# A minibinder on a glutathione transferase

The starting design is a helical minibinder that lies along the C-terminal region of a glutathione transferase from Orchesella cincta.

Target: MSTPKYKLTYFNFQWITEPIRYILSYVKEDFEDVRLDWDEWVKPDGKIDKSPYPYEKLPILEDAENGLKLGQSFSIARYLGRKYNLVGKSAAEAAKCDEYSDVLKDILKEVERMMEADEENKPEVKQQVKTRLLEKSIPRYFSVIESKLKKNGGKYLVGDSITWVDFLFAHMTQMFTLTSETDVLANYPGLKEHQQQILQIPEIKAWIAKRPETPY

Starting design: SRRKILALMYNILQTLLLGNLDEEQAKKKSEKFRRLIEKLKAEGFDTSDQEKGFDIAKEVYDSIGGKVDSYESFSEEQREAMNEALDMAVKVP

Folding the sequences together gives this model.
């Protein structure tokens, strides 16, 4: 069969959508990896019809099996986590996955503000946001998560098996490092080892070798 | 911009270290990395950190000998070298 179960539409970036591609690769599902042109999307006279995409935002996952057209990258990752039993073994473990994803979303908002300031040529605002990110937000969250990871055995963030948030955390922390030009895991060796372990899962390695080459 | 070039270089090193590339694939990635180095040099940046990271990553790639199926298969020395290579690539020139 040449028709994949899933169609994933985003831009030609990794960014917030790559964890979804990791999860689909991990569960060995073929997917149509649609990458729309960012410049055509954002320019005022662009040629991309946005009406098929809820909220006129990407990513969008289409799951024909369930008749689902779902937006919001973290919700998509969570949906696949639920569908493929990558959510732990209890309501408490599922809630811990949600908690970690919410931490990542909070940090992502700070990173996006830093990137916006950079794009707008506001170097003082960029530096203010970057300093708060690196000196307050990262230590506040990652010191706790590092400790919890160690207590959990060092391999998985939640429970005794891989969950959707392991893929999300491993990738998004790499994005935070690249955009801040600072190793956000420098003081968290457990989290650094966890990131490397997740990225070296065979299905993930295979995806990394064949995916389009992009900065983010 | 410099930030995008550095991120591309990081992605290339990550792919060299993780992707189980054959010799032709690795050669293409190495050539692209070197072109990005020249682009940064043309813009006046000191690329010595990135060049060192590349040298380390290439030594790890060469030392693998064949494909590695899991993180646990790397020696502690190889793991440290992989981390060092990527850390060097993210440094601001």

The binder's first helix runs from the target's Asp118 and Glu181, past Pro215, to Gln200. Its second helix offers lysines to target Glu213, a loop rests Tyr71 on target residues 193 to 200, and the fourth helix sets Val90 against target Thr177 and Glu181. Below, residues numbered under 100 are the binder's and the rest are the target's.

All structures and binding outcomes here are predictions, with no measurements behind them. Each round modifies the working design, the best so far, and is compared with it.

## Around the target's Gln200

Round 1 combines p.Leu18Phe and p.Phe74Ala, at two residues that lean on target Gln200. Modelled in complex with the target, the variant is seemingly no different as a binder. Phe18 reaches further, but Ala74 has no lasting contact, so the effects may cancel. Neither replacement is kept.

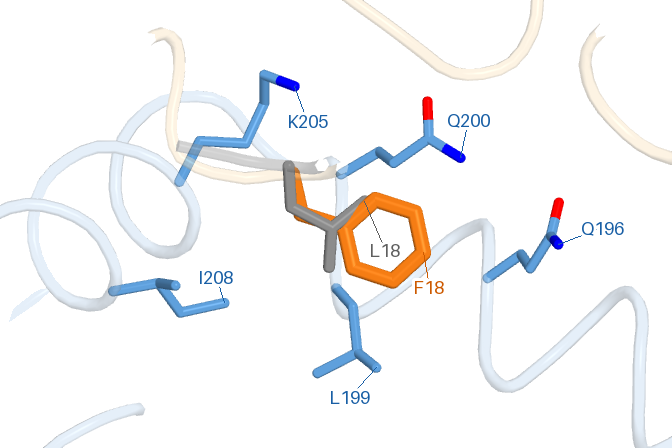
p.Leu18Phe near Gln196, Leu199, Gln200 and Lys205, with the old side chain gray, the new one orange and target residues blue. In every panel, a dashed line is a polar contact in that particular model; the text counts only contacts that most of the models share.

Round 2 makes p.Leu18Phe alone, again replacing the leucine on Gln200. Set against the working design, this variant is a stronger predicted binder and is carried forward. The ring spans Gln196, Leu199 and Gln200, and a backbone hydrogen bond forms with Lys205. Broader packing probably explains the gain, which losing Phe74 apparently offset in round 1.

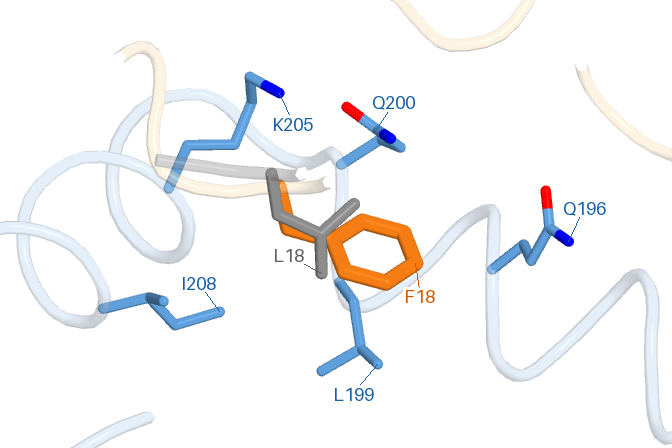
p.Leu18Phe beside target Gln196, Leu199, Gln200 and Lys205.

Round 3 brings p.Lys4Glu, p.Asp69Ser, p.Tyr71Arg and p.Met82Glu. Lys4 touches Pro215, Asp69 grazes Gln200 and Pro202, Tyr71 covers Glu193, Gln196, Gln197 and Gln200, and Met82 meets Gln196. When these replacements are introduced, predicted binding is greatly weakened. Arg71 retains only Gln200, and new hydrogen bonds from Glu82 evidently do not compensate. The missing aromatic face is a plausible cause, though not an isolated one.

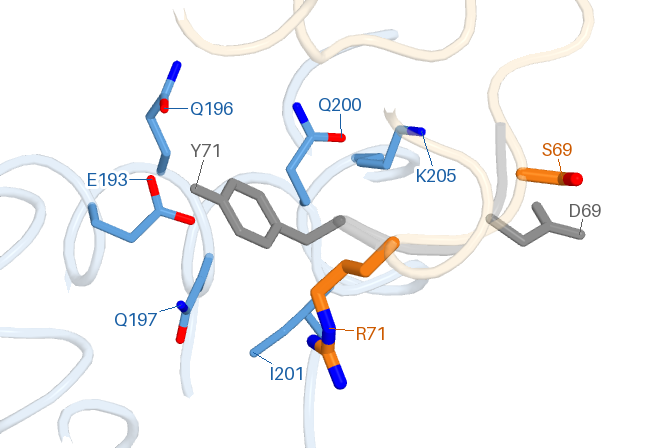
p.Tyr71Arg and p.Asp69Ser near target Glu193, Gln196, Gln197 and Gln200.

## Charged contacts and the loops

Round 4 pairs p.Arg3Glu with p.Lys4Tyr. Arg3 forms a salt bridge with Asp118 while lying near the positive Lys126, and Lys4 rests on Pro215. The variant is expected to bind about equally well and is set aside. Tyr4 still meets Pro215, whereas Glu3 loses the bridge and approaches the negative Glu181. That bridge may be worth little, given the repulsion beside it.

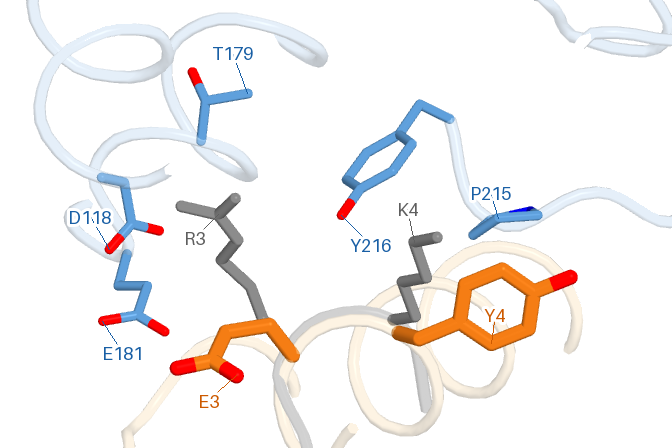
p.Arg3Glu and p.Lys4Tyr with target Asp118, Glu181 and Pro215.

Round 5 makes p.Leu17Val, p.Lys32Glu, p.Arg79Glu and p.Asp87Asn. Leu17 brushes Gln200 and Lys205, Lys32 pairs with Glu213, Arg79 has a backbone hydrogen bond with Gln196, and Asp87 pairs with Lys192 beside the acidic Asp183. Predicted binding is sharply diminished. Asn87 hydrogen-bonds to Asp183, but Val17 and Glu32 lose contact and Glu79 faces Glu193. Two charge reversals near target glutamates probably contribute.

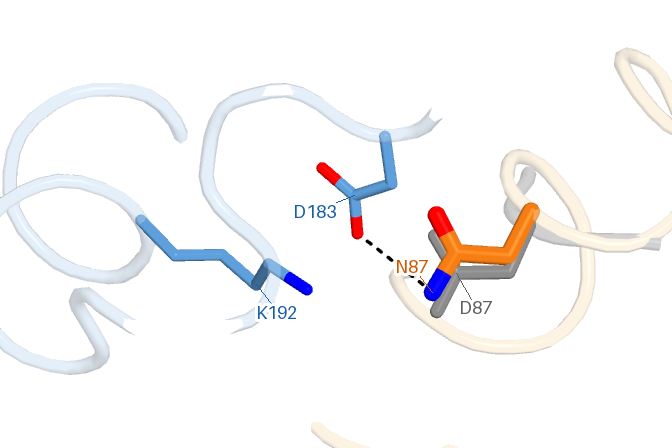
p.Asp87Asn beside target Asp183 and Lys192.

Round 6 introduces p.Arg2Asn, p.Asn20His, p.Lys32Arg and p.Tyr71Val, at residues that meet Glu181, Lys205, Glu213 and the Glu193 to Gln200 stretch, respectively. The modelled variant appears to be a weaker binder. His20 and Arg32 keep their partners, while Asn2 and Val71 disengage, making these two the likelier culprits.

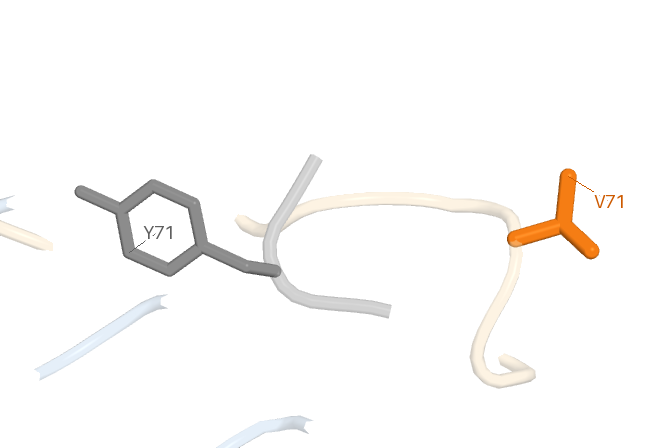
p.Tyr71Val, with the old binder overlaid on the new pose and no target residue near enough to draw.

Round 7 joins p.Asn20Leu and p.Lys29Arg. Asn20 lies against Lys205, and Lys29 bridges to Glu213. Compared with the working design, the variant is predicted to bind more strongly, and both replacements stay. Leu20 packs against Lys205 and Ala206, plausibly suiting the hydrocarbon part of the lysine. Arg29 keeps the bridge and adds a hydrogen bond to the Ala209 backbone. Either could supply the gain.

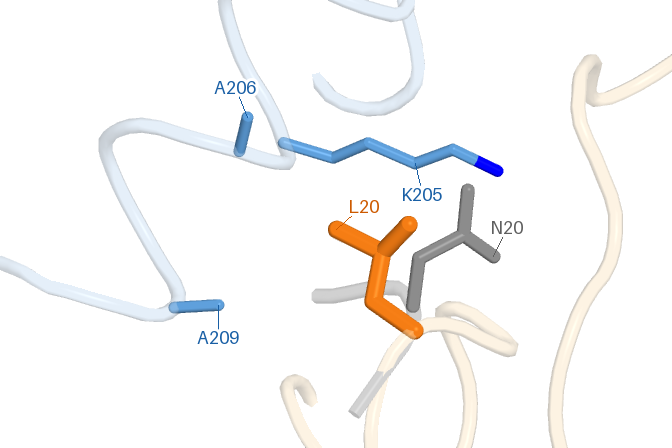
p.Asn20Leu near target Lys205, Ala206 and Ala209.

## The fourth helix and its surroundings

Round 8 tries p.Val90Ile, where valine sits against Thr177 and Thr182. With this replacement, predicted binding is essentially unchanged, so valine remains. Ile90 touches Thr177 and Asp183, suggesting that the site accepts an extra carbon without rewarding it.

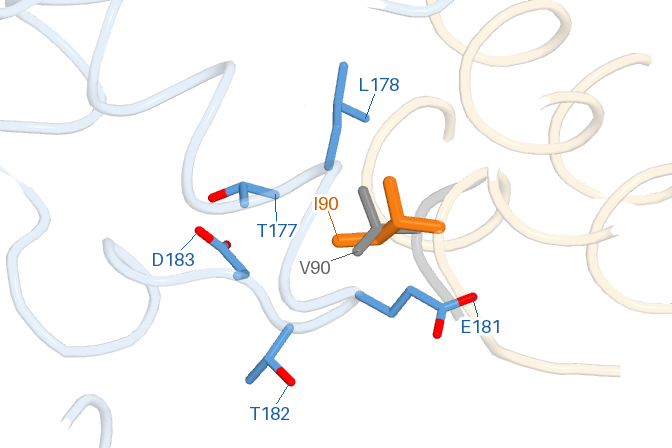
p.Val90Ile among target Thr177, Thr182 and Asp183.

Round 9 combines p.Thr15Val, p.Lys27Glu, p.Gly53Ala and p.Asp87Ser. Thr15 skims Ile208 and Ala209, Lys27 and Gly53 have no stable target contact, and Asp87 lies between Lys192 and Asp183. The variant is expected to bind better and becomes the working design. Val15 settles on Ala209, and Ser87 gives up the salt bridge but turns a repulsion from Asp183 into a hydrogen bond. Ala53 might steady its helix, although none of the four can be credited separately.

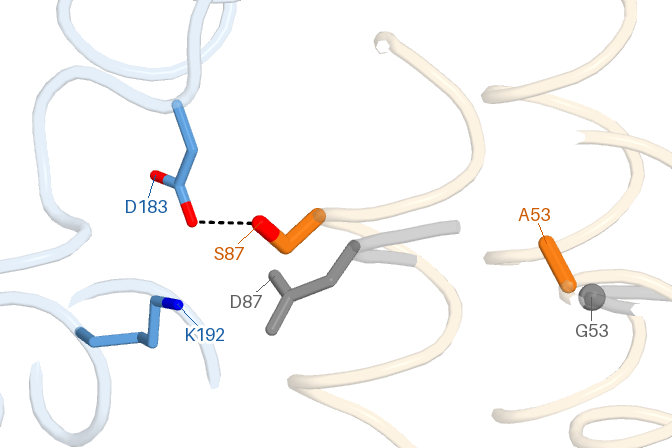
p.Asp87Ser and p.Gly53Ala, with target Asp183 and Lys192.

Round 10 makes p.Ala7Lys, p.Leu8Glu, p.Leu86Ala and p.Val92Thr. Ala7 nestles against Leu178, Pro215 and Tyr216, Leu8 covers Thr214 and Pro215, Leu86 grazes Gln196, and Val92 meets Glu181. Computed binding is greatly reduced. Lys7 keeps the same neighbours, but the other three contacts fade and Arg2 loses Glu181. Charges probably suit the largely nonpolar patch around Pro215 poorly.

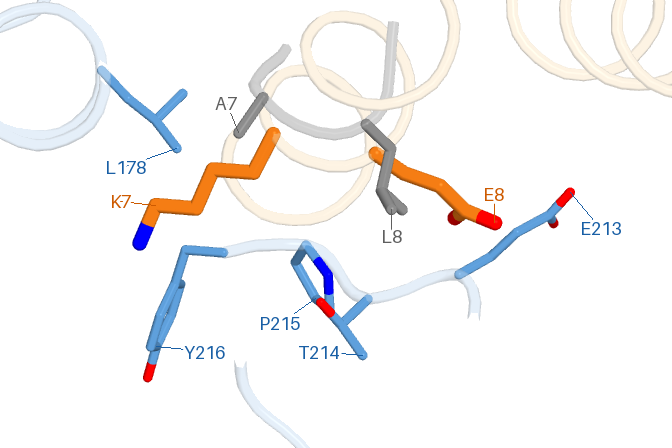
p.Ala7Lys and p.Leu8Glu against target Leu178, Thr214, Pro215 and Tyr216.

Round 11 makes p.Arg79His alone, at an arginine now paired with Glu193. In the model, the variant is seemingly a weaker binder. His79 contacts Gln196 instead, and Arg3 takes over from Arg2 in bridging to Glu181. The shorter, mostly neutral histidine likely cannot stand in for arginine at Glu193.

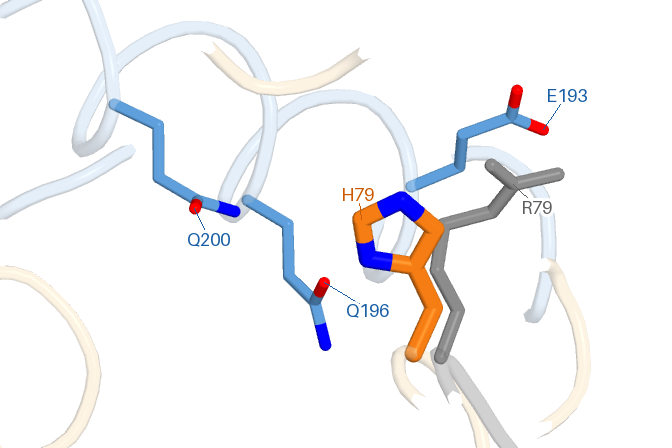
p.Arg79His near target Glu193, Gln196 and Gln200.

Round 12 brings p.Leu8Ile, p.Leu20Asn, p.Ser87Asp and p.Val90Ser. The leucines touch Thr214 and Pro215, and Lys205, respectively; Ser87 bonds to Asp183, and Val90 fits among Thr177, Leu178, Glu181 and Thr182. Against the working design, this is a far weaker predicted binder. Asn20 still meets Lys205, but Ile8 loses Thr214, Asp87 restores the repulsion and Ser90 scarcely reaches the target. Several losses may add up.

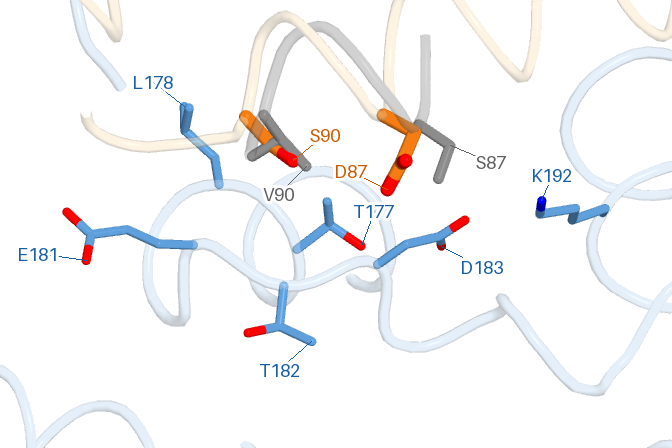
p.Val90Ser and p.Ser87Asp near target Thr177, Glu181, Asp183 and Lys192.

## Between Lys205 and Thr177

Round 13 combines p.Arg2Val, p.Phe18Glu, p.Leu20Tyr and p.Phe74Glu. Arg2 pairs with Glu181, Phe18 now covers Gln200, Lys205 and Ile208, Leu20 touches Lys205, and Phe74 grazes Gln200. Once these are introduced, predicted binding falls steeply. Tyr20 extends to Pro202 and Ala206, but Val2 loses the bridge and Glu18 packs only against Leu199. A charge beside that leucine may be costly.

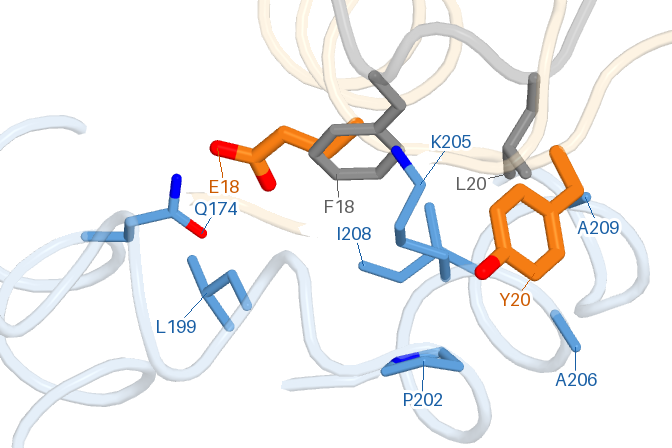
p.Phe18Glu and p.Leu20Tyr with target Leu199, Pro202, Lys205 and Ile208.

Round 14 tries p.Ser70Thr, at a loop serine that only skims Lys205. The variant is expected to bind much as before and is not kept. Thr70 is equally peripheral, so its added methyl probably has little to touch.

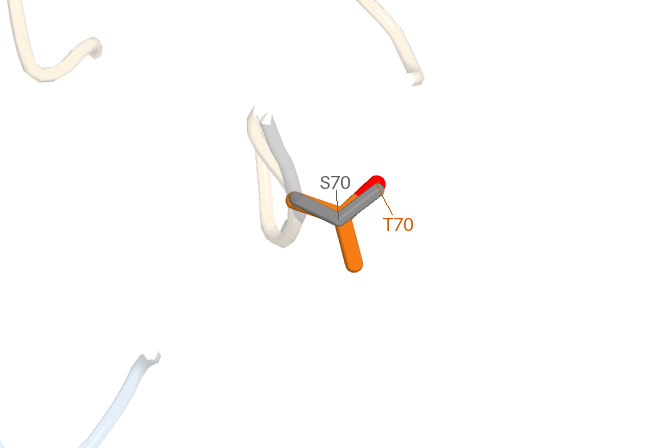
p.Ser70Thr, with no target residue near enough to draw.

Round 15 makes p.Val90Asn alone, in the niche formed by Thr177, Leu178, Glu181 and Thr182. Predicted binding is severely diminished. Asn90 hydrogen-bonds to the Thr177 backbone, yet packing against Leu178 and Thr182 disappears, as does the contact between Ser87 and Asp183. Since isoleucine was tolerated, the site seems to need a nonpolar side chain.

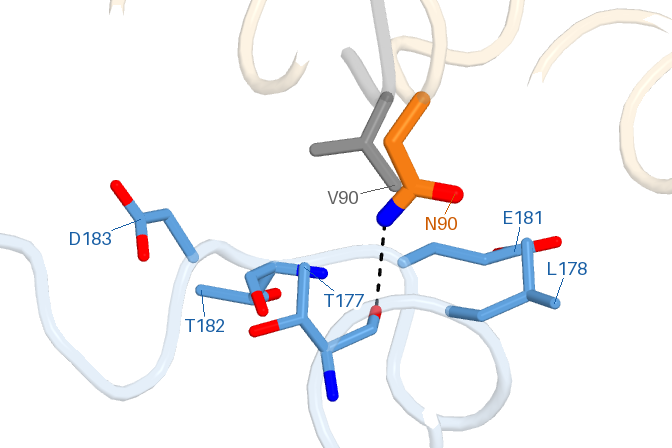
p.Val90Asn among target Thr177, Leu178, Glu181 and Thr182.

Round 16 pairs p.Lys4Ile and p.Phe18Thr. Lys4 lies on Pro215 and Tyr216, and Phe18 on Gln200, Lys205 and Ile208. The modelled variant looks equivalent as a binder and is set aside. Ile4 keeps Pro215, while Thr18 keeps Lys205 and Ile208. New hydrogen bonds, from Tyr10 to Gln174 and Gln14 to Gln196, may compensate for the ring, which is evidently dispensable in this setting.

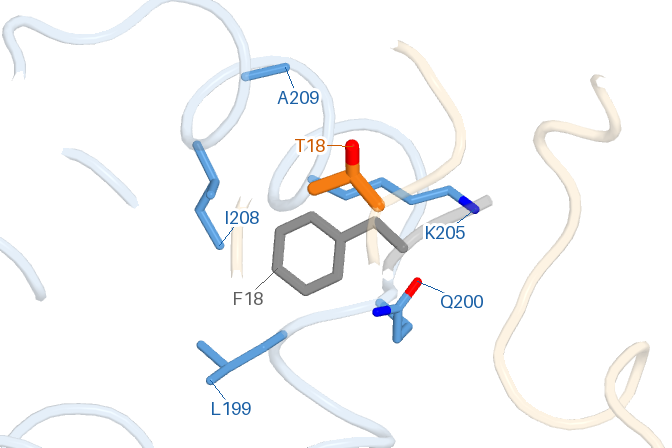
p.Phe18Thr near target Gln200, Lys205 and Ile208.

Round 17 introduces p.Val15Ile, p.Leu20Asn, p.Arg29Phe and p.Phe74Met. Val15 rests on Ala209, Leu20 on Lys205, Arg29 bonds to Ala209 and Glu213, and Phe74 brushes Gln200. Relative to the working design, the variant is predicted to bind far more weakly. Asn20 hydrogen-bonds to Lys205 and Met74 stays marginal, but Ile15 leaves Ala209 and Phe29 merely leans on Glu213. Losing both features acquired in round 7 probably matters.

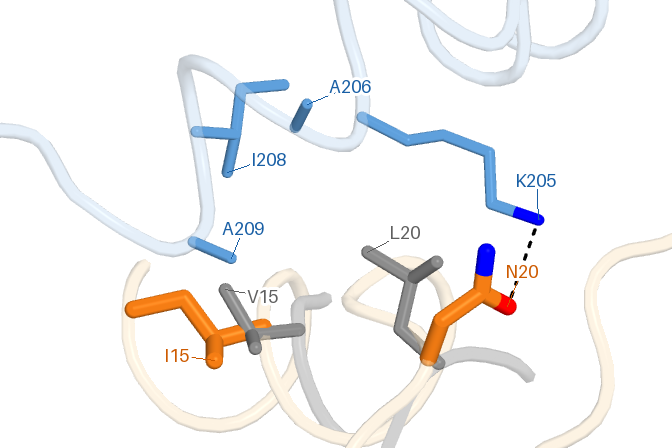
p.Leu20Asn and p.Val15Ile near target Lys205, Ile208 and Ala209.

## What the target wants

The best design comes from round 9 and is predicted to bind far better than the start. It carries p.Thr15Val, p.Leu18Phe, p.Asn20Leu, p.Lys27Glu, p.Lys29Arg, p.Gly53Ala and p.Asp87Ser.

Final design: SRRKILALMYNILQVLLFGLLDEEQAEKRSEKFRRLIEKLKAEGFDTSDQEKAFDIAKEVYDSIGGKVDSYESFSEEQREAMNEALSMAVKVP

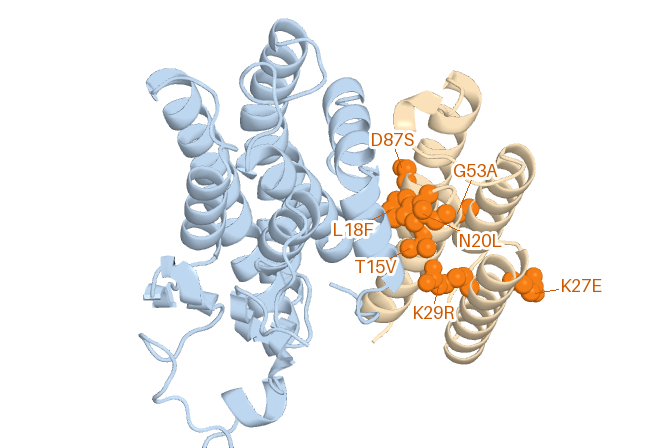
The final complex, with the target pale blue, the binder pale orange and side chains that differ from the start as orange spheres.

The predictions favor nonpolar packing flanked by positive charges. Single replacements give the clearest guidance: valine or isoleucine at binder position 90, phenylalanine over leucine at 18, and arginine over histidine at 79, facing target Glu193.

Grouped replacements more tentatively support Tyr71 across the target's glutamines, Ala7 and Leu8 on Pro215, Val15 on Ala209, Leu20 on Lys205 and a neutral Ser87 beside Asp183. They also favor keeping Phe74, Arg2 near Glu181, and basic residues at 29 and 32 near Glu213. Positions 3, 4 and 70 appear more forgiving.

The models argue against a polar residue at 90, charges at 7, 8 or 18, and acids at 32, 79 or 87. A new hydrogen bond, on this evidence, is a poor trade for lost packing.